Recognition of a UPF0102 protein by a three-helix minibinder

A tryptophan on a β-strand, neighboring a helix that bears methionine, leucine and basic side chains, marked the binding site on the UPF0102 protein BZY87_04015 from Chloroflexota. A 65-residue minibinder was modeled against this surface.

Target sequence: MPTPRTKLGDWGEEQAVGFLKEKGYEIVATNYRCKYGEVDIVAMDGEELVFAEVRTRRPGNFGTPEESVSKHKLRRLMATCQDYLQNSGQENKQWWVDLISVRLEKGRSKIPKVERIDHLKHVLQQ

Starting binder: MSKEERRHKEMIKVNRKYNKLARKNKDDEEAYLAIADDQLDTIAETREKLYGPGSAAKAFKALLQ

Co-folded model of the target and the binder:
């Protein structure tokens, strides 16, 4: 049985997928996994690939920064992106890493409501 | 050409370099992880030059939170 946090994360990813579709992106994969790691959304922005990481936040919820562990996560993310490129026949395409932040409205309703979605394009490379 | 366009093109060149390195080492897990480390270092250096001290840490932290 998934935990409440897992269900919220899945719901948040669905919101991010919808958001990207509304902006004209083509969704190519969700929850791509390989031996190096995982990436939440693989999308096309025209001819360019976009690897989007989704963060779903309730008000006042701050992540715990563990920078040494964080470096390993980023390394695995980058290797995962390359794995997708090389194994999908798209090894020469330009690609970017994006962050999609799904922020929930304040309150204790059982039904989550989106306050806003922030899309940080090319977050590493711009 | 604007500063923004020049910065964008520079990042495209960096990506192309690492795509090629990964292609040459497709079946080598240690190489993929080393390439990822090197690319992150290059990104960090580039960001520090473009946006000043702390820019790389800020971008990395955003992705990890």
């Amino acid at each position: 049985m998934p935990t409440p946090r897992t269900k919220l994360g899945d719901w948040g990813e669905e919101q991010a997928v919808g958001f990207l579709k509304e902006k004209g992106y083509e969704i190519v994969a969700t929850n791509y996994r390989c031996k190096y790691g995982e990436v939440d959304i693989v999308a096309m922005d025209g001819e360019e690939l976009v690897f989007a990481e989704v963060r779903t936040r309730r008000p006042g919820n701050f992540g715990t920064p563990e920078e040494s562990v964080s470096k390993h996560k980023l390394r695995r993310l980058m290797a995962t992106c390359q794995d997708y490129l090389q194994n999908s026949g798209q090894e020469n395409k330009q690609w970017w890493v994006d962050l999609i932040s799904v922020r929930l409205e304040k309150g204790r309703s059982k039904i989550p409501k989106v306050e806003r979605i922030d899309h940080l394009k090319h977050v590493l490379q711009q | 050409m604007s500063k923004e366009e020049r910065r964008h093109k520079e990042m495209i060149k960096v990506n192309r370099k690492y795509n090629k390195l990964a292609r040459k080492n497709k079946d080598d897990e240690e190489a993929y992880l080393a390439i990822a480390d090197d690319q992150l270092d290059t990104i960090a250096e580039t960001r520090e030059k473009l946006y000043g001290p702390g820019s790389a840490a800020k971008a990395f932290k955003a992705l990890l939170q």

All structures and outcomes were computed by prediction, and none was measured in an assay.

Binder helix 1 lay along that tryptophan, target Trp95, and its neighbors Gln94 and Trp96. Helix 2 followed the target helix carrying Lys71, Arg75 and Met78, while helix 3 reached target Leu74, Val97 and Leu124. Every substitution was made in the binder, and each mutant was compared with the parent, the best design up to that point.

1. Put simply, Glu29Arg with Lys61Asn was predicted to make the binder hold the target less tightly. Residue 29, in helix 2, rested against target Tyr36 as either amino acid, and residue 61, in helix 3, had no lasting contact in either form. The contacts did not explain the loss, although an arginine near target Lys35 may have been electrostatically unwelcome.

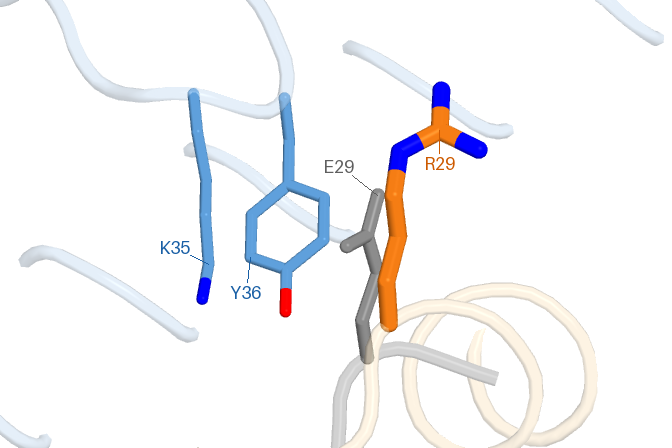
Glu29Arg beside target Lys35 and Tyr36, with the old side chain in gray, the new one in orange and target residues in blue. Only one of the repeated predictions is pictured each time, with dashes for its possible hydrogen bonds; some don't hold up in repeat predictions, and the text doesn't count them.

2. The Glu29Leu/Leu63Tyr mutant, set against the parent, was a weaker predicted binder. Leu29 still met target Tyr36. Tyr63 kept the leucine's contacts with target Glu53, Leu74, Val97, Val123 and Leu124 and added Leu77, but binder Ile43 lost touch with Leu124. The larger ring may have crowded this mostly aliphatic pocket, though its effect was not separated from that of Leu29.

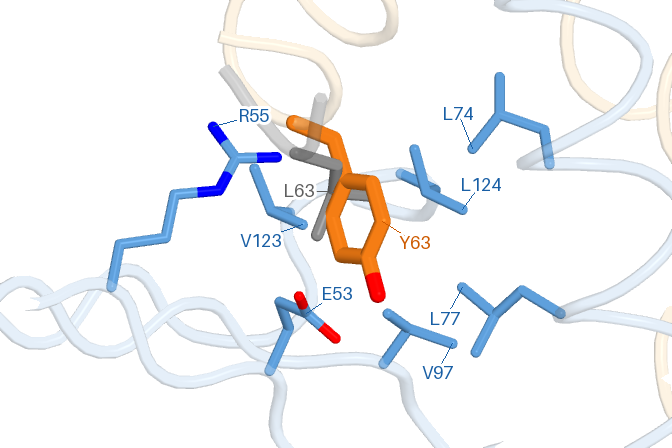
Leu63Tyr among target Glu53, Leu74, Leu77, Val97, Val123 and Leu124.

3. From what the model said, Ala36Arg with Asp41Gly likely diminished binding greatly. No reliable complex emerged. In the parent, Ala36 had lain against target Arg75, and Asp41 had formed a salt bridge with target Lys71. The mutant placed a positive charge by a basic patch, removed a negative one and put glycine within helix 2, any of which could have contributed.

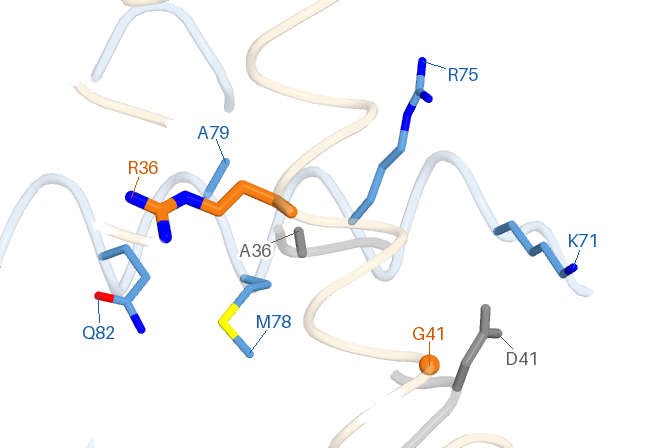
Ala36Arg and Asp41Gly with target Lys71, Arg75, Met78, Ala79 and Gln82.

4. What was modeled here was Gln39Thr with Leu64Val, and it appeared to impair binding. Gln39 had touched target Met78 and Trp95; the shorter threonine kept Met78 and hydrogen-bonded to target Gln82, but no longer reached the tryptophan. Val64 retained target Lys73 and Leu74 while exchanging Ser70 for Val69. Both new residues were β-branched, a shape that helices tend to accommodate poorly.

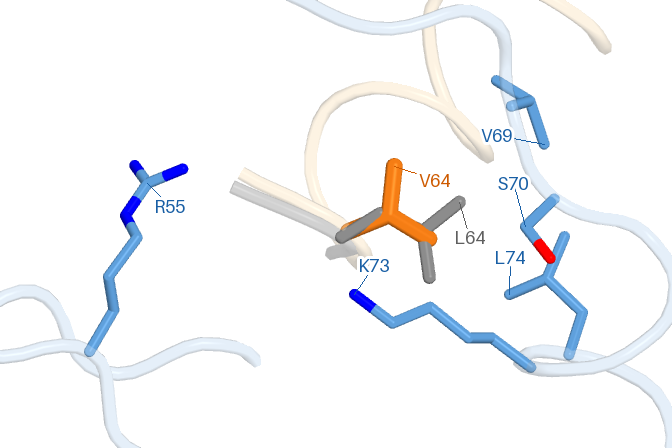
Leu64Val with target Val69, Ser70, Lys73 and Leu74.

5. Relative to the parent, Asn19Thr with Phe60Trp seemed to disfavor complex formation strongly. The model could not place the binder with confidence. Asn19, in helix 1, had hydrogen-bonded to target Gln82, Trp95 and the backbone of Lys93, a network that a threonine hydroxyl would struggle to reproduce. Phe60 had nestled against target Leu74 and Leu124, where an indole would need more room.

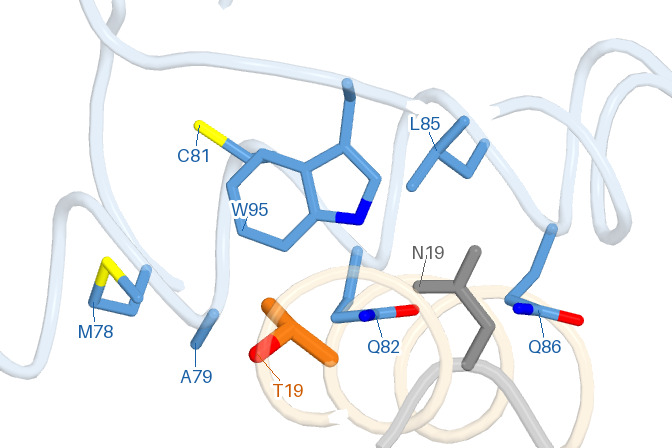
Asn19Thr, overlaid on the parent's pose, near target Gln82, Gln86 and Trp95.

6. In short, Asn15Tyr with Ala59Gln was predicted to loosen the binder's hold greatly. The binding orientation became uncertain. Asn15 had hydrogen-bonded to target Gln94 and the backbone of Trp95, an arrangement suited to a compact amide and probably not to a long aromatic ring. Ala59, in helix 3, had only grazed target Val123, but a contribution from its replacement could not be excluded.

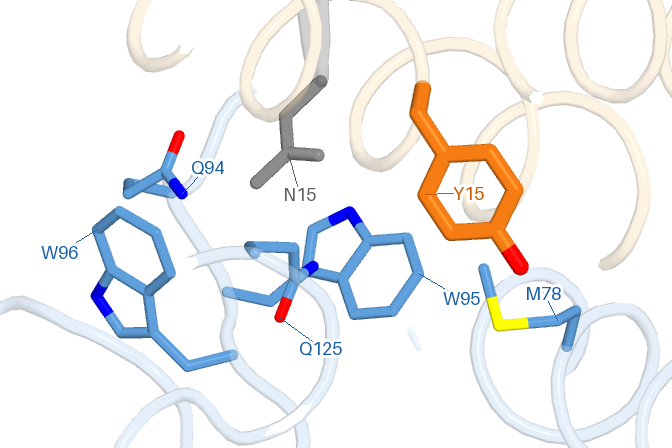
Asn15Tyr, overlaid on the parent's pose, near target Gln94, Trp95 and Trp96.

7. The Ala22Pro/Ala59Val/Leu64Ser mutant was a much weaker binder than the parent in the prediction. Val59 gained packing against target Val123 and Leu124, but Ser64 merely brushed the surface around target Ser70 and Leu74 that leucine had covered. Pro22 lost the alanine's contacts with target Gln82 and Gln86 and, lacking an amide hydrogen, may have distorted helix 1.

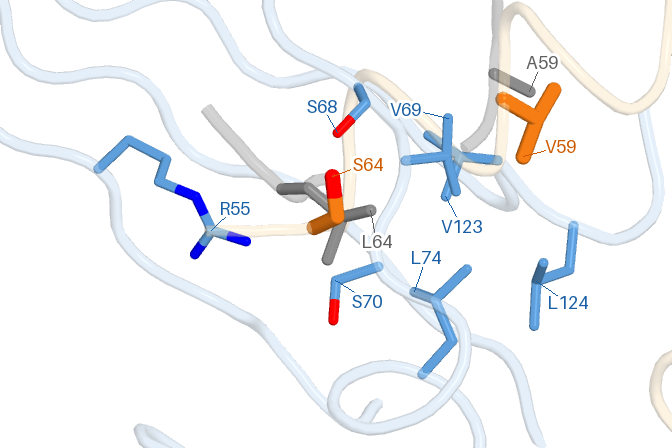
Leu64Ser and Ala59Val with target Ser70, Leu74, Val123 and Leu124.

8. According to the model, Tyr18Glu, Ile43Tyr and Tyr51Asp together likely diminished binding by a wide margin. Tyr43 kept target Leu124, added Met78 and hydrogen-bonded to Gln125. Asp51, however, gave up the tyrosine's packing on target Gln126, and residue 18 remained only loosely associated with target Gln82. Trading two aromatic rings for carboxylates may have outweighed any local gain.

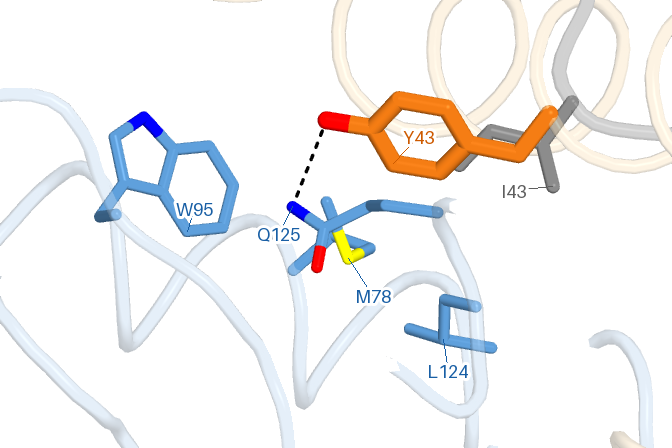
Ile43Tyr with target Met78, Trp95, Leu124 and Gln125.

9. Modeled next were Arg23Tyr, Ala36Glu and Asp37Glu, which appeared to leave binding about the same. Tyr23 settled against target Gln86 and Glu91, which the arginine had hardly touched. Glu36 extended from target Arg75 to Met78 and Ala79, and Glu37 added a salt bridge with Lys71 to that with Arg75. The acids suited this basic patch, but contacts from binder residues 19, 22 and 26 to target Gln86 were lost, perhaps offsetting the gains. The parent was retained.

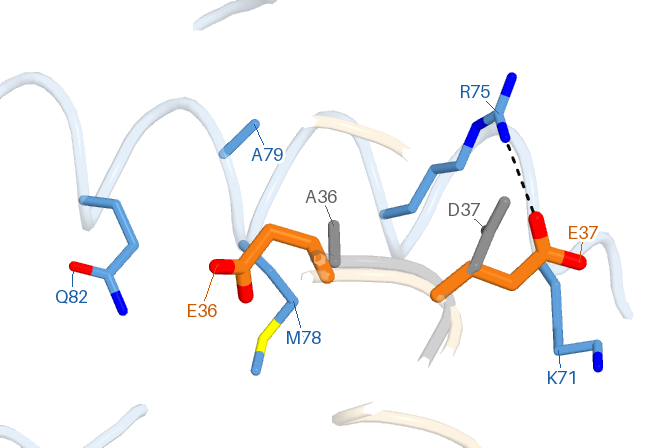
Ala36Glu and Asp37Glu with target Lys71, Arg75, Met78 and Ala79.

10. Compared with the parent, Leu40Ala, Tyr51Trp and Gln65Asn together seemed to disfavor the modeled complex strongly. Leu40, in helix 2, had spanned target Lys71, Leu74, Arg75 and Met78, whereas alanine reached only Leu74. Trp51 added target Gln125 to its contact with Gln126, and Asn65 preserved the backbone hydrogen bond to target Arg57. The lost nonpolar packing at position 40 was the most plausible cause.

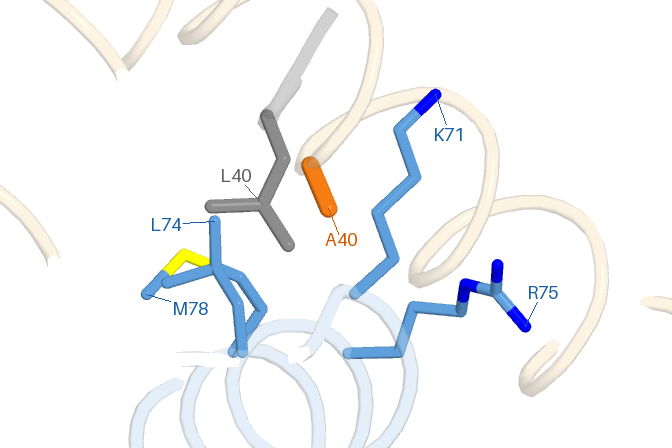
Leu40Ala with target Lys71, Leu74, Arg75 and Met78.

11. Put simply, Gln39Arg with Ile43Met was predicted to make the binder hold more tightly. Ile43 had touched only target Leu124; the longer, flexible methionine also reached Met78, Trp95, Gln125 and Gln126. Arg39 kept target Met78 and exchanged Trp95 for Gln82. Better filling of the space between the target's helix and C-terminal tail was a reasonable explanation, although neither substitution was tested alone. This mutant became the parent.

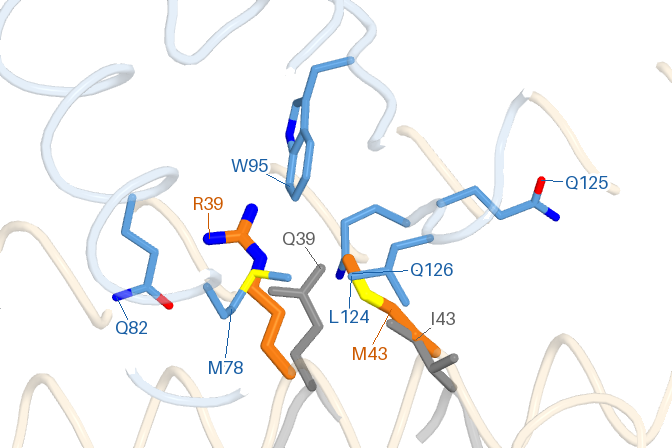
Ile43Met and Gln39Arg with target Met78, Gln82, Trp95, Leu124, Gln125 and Gln126.

12. The Arg47His/Phe60Trp mutant, set against the new parent, was a weaker predicted binder. Arg47, in helix 2, had hydrogen-bonded to the backbone of target His122 and Val123, while histidine found no stable partner. Trp60 kept target Leu74 and Leu124 and bonded to the Val123 backbone, but binder Met43 lost target Trp95. The indole, also present in mutant 5, may have disturbed nearby packing.

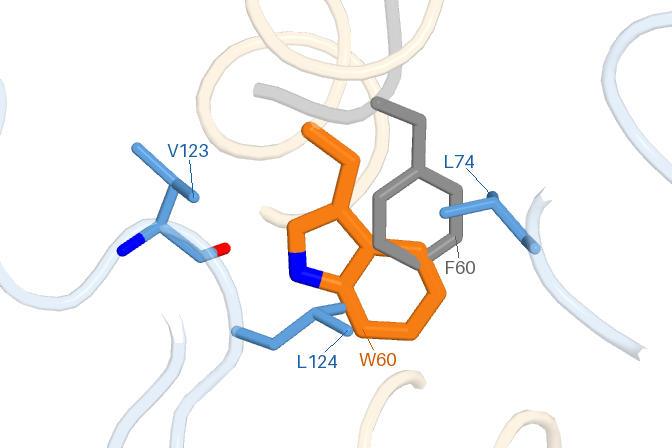
Phe60Trp with target Leu74, Val123 and Leu124.

13. From what the model said, Lys26Arg, Arg39Tyr and Arg47His together likely enhanced binding. Tyr39 lay against target Met78 and Trp95 and hydrogen-bonded to Gln125, using both ring and hydroxyl where arginine had packed on Met78 and Gln82. In the loop after helix 1, Arg26 firmed up the lysine's glancing contact with target Gln86 and bonded to Asn87. His47 traded the arginine's backbone bonds for packing on target Gln126, so histidine was acceptable here despite mutant 12. All three substitutions were carried into the new parent.

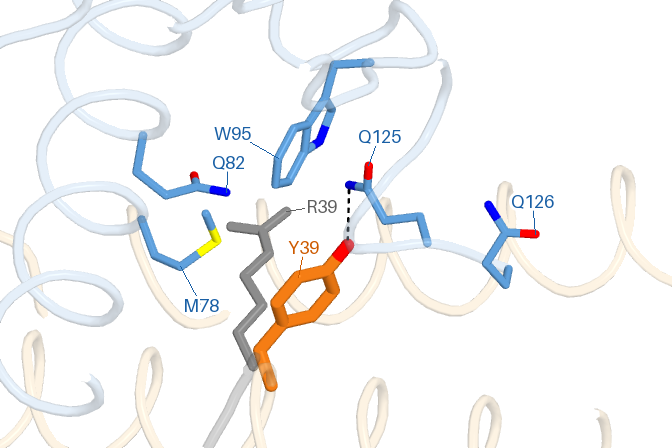
Arg39Tyr with target Met78, Gln82, Trp95, Gln125 and Gln126.

14. What was modeled in this case was Met11Gln, Tyr18Gln and Asp37Gln, and the combination appeared to impair binding severely. Gln11 kept the methionine's contacts with target Trp96 and Gln125, but with a more polar side chain. Gln18 hydrogen-bonded to target Gln82, whereas the tyrosine had packed on both Gln82 and Trp95. Gln37 still touched target Arg75 without a salt bridge. Poorer nonpolar cover for the two tryptophans may have been responsible.

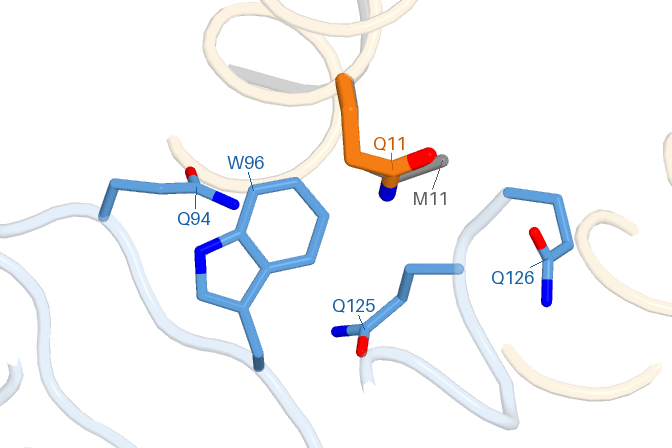
Met11Gln with target Gln94, Trp96, Gln125 and Gln126.

15. Relative to the parent, Ala22Glu, Glu29Arg and Met43Leu together seemed to disfavor the predicted complex strongly. Residue 22 still met target Gln82, and Leu43 added target Leu124 to the methionine's contact with Gln125. Arg29 kept target Tyr36 but forfeited the salt bridge that Glu29 had by now formed with Lys35. Binder Tyr18 also came away from target Gln82 and Trp95, possibly displaced by the larger residue one turn along at position 22.

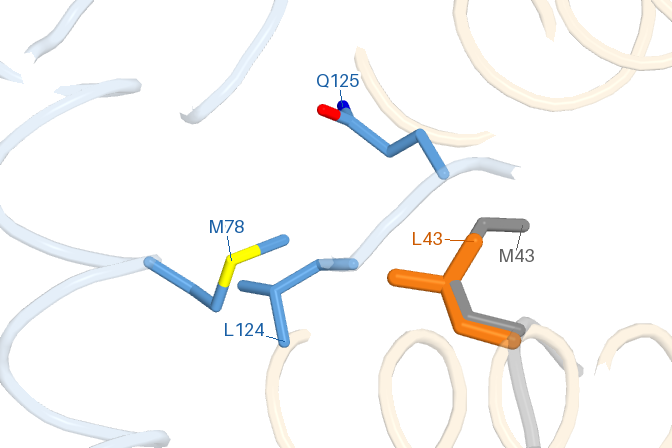
Met43Leu with target Met78, Leu124 and Gln125.

16. In plain terms, Glu29Arg, Ala34Ser and Leu40Ala together were predicted to weaken the binder's grip greatly. No dependable binding arrangement was found. Leu40 had joined target Leu74, Arg75, Met78 and Leu124, and Glu29 had paired with target Lys35, while Ala34 had scarcely met Arg75. The result agreed with the earlier mutants carrying Ala40 or Arg29, without distinguishing between them.

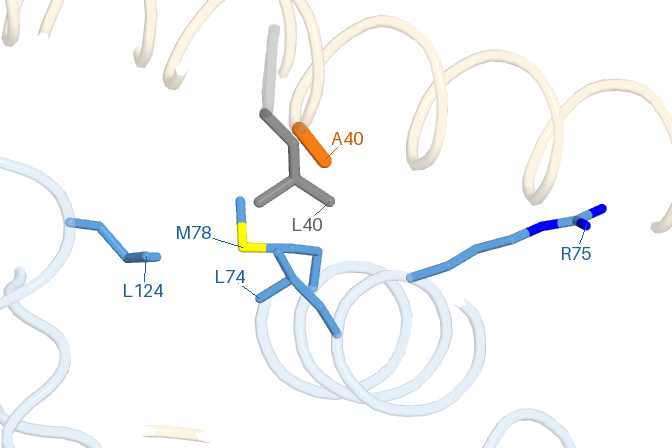
Leu40Ala with target Leu74, Arg75, Met78 and Leu124.

17. The Glu29His/Asp37Gln mutant was roughly equivalent to the parent in predicted binding. His29 kept target Tyr36 but lost the salt bridge to Lys35. Gln37 replaced the salt bridge to target Arg75 with a hydrogen bond, and binder Asp41 lost its pairing with target Lys71. These ion pairs therefore seemed dispensable, suggesting that the loss in mutant 14 arose mainly at positions 11 or 18, and that Arg29 did more than remove an acid. The parent was kept.

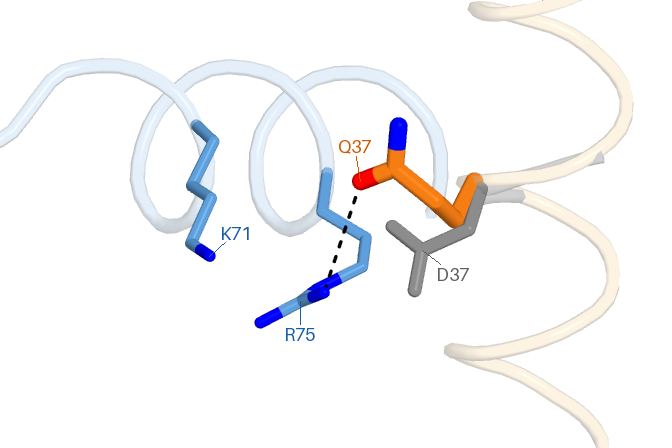
Asp37Gln with target Lys71 and Arg75.

18. By the model's account, Asn15Ser with Gln65Glu likely diminished binding greatly. The complex could not be modeled confidently. Asn15 had hydrogen-bonded to target Gln94 and the Trp95 backbone while packing on Trp95, and serine was probably too short to do the same. Residue 65 had bound target Arg57 through its backbone, which glutamate could in principle preserve, so suspicion fell chiefly on position 15.

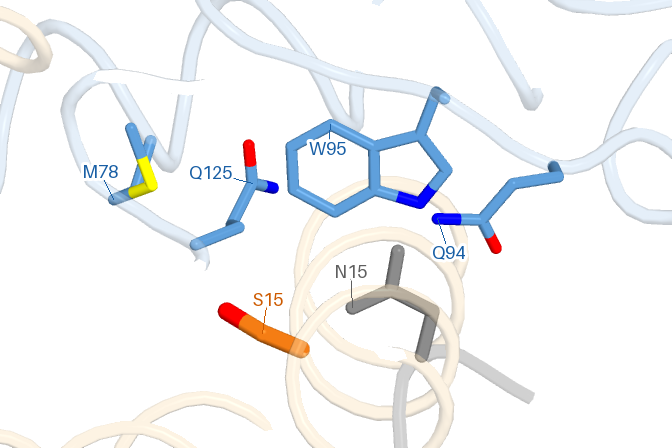
Asn15Ser, overlaid on the parent's pose, near target Met78, Gln94, Trp95 and Gln125.

The best design overall was mutant 13, which differed from the start by Lys26Arg, Gln39Tyr, Ile43Met and Arg47His. Its interface was modeled with confidence, and its predicted binding was far better than that of the starting design.

Final binder: MSKEERRHKEMIKVNRKYNKLARKNRDDEEAYLAIADDYLDTMAETHEKLYGPGSAAKAFKALLQ

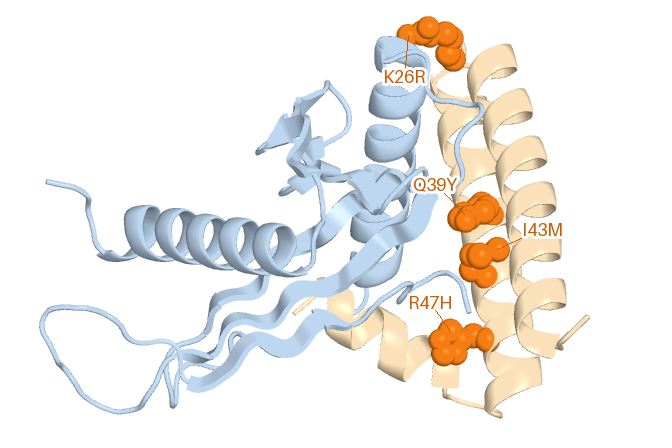
The final complex, with the target in pale blue, the binder in pale orange and side chains that differ from the start as orange spheres.

Because substitutions always came in groups, the preferences at single positions remained inferences. The predictions favored close packing around target Trp95 and Met78, with tyrosines at binder positions 18 and 39, and methionines at 11 and 43 toward target Trp96 and the Gln125 region. They also favored asparagines at 15 and 19, hydrogen-bonded around Trp95; no mutant replacing either gave a reliable complex. The nonpolar surface around target Leu74 and Leu124 was best served by Leu40, Phe60, Leu63 and Leu64. At the rim, Arg26 and His47 fitted, and acidic or neutral polar residues were tolerated opposite target Lys35 and Arg75.

The predictions argued against arginine at binder positions 29 and 36, near the target's positive charges, against shortening Leu40 or Leu64, against enlarging Phe60 or Leu63, and against replacing the small helical Ala22 with proline or glutamate. Additional salt bridges brought no evident gain, and the favored design combined nonpolar side chains of fitting size with well-placed hydrogen bonds.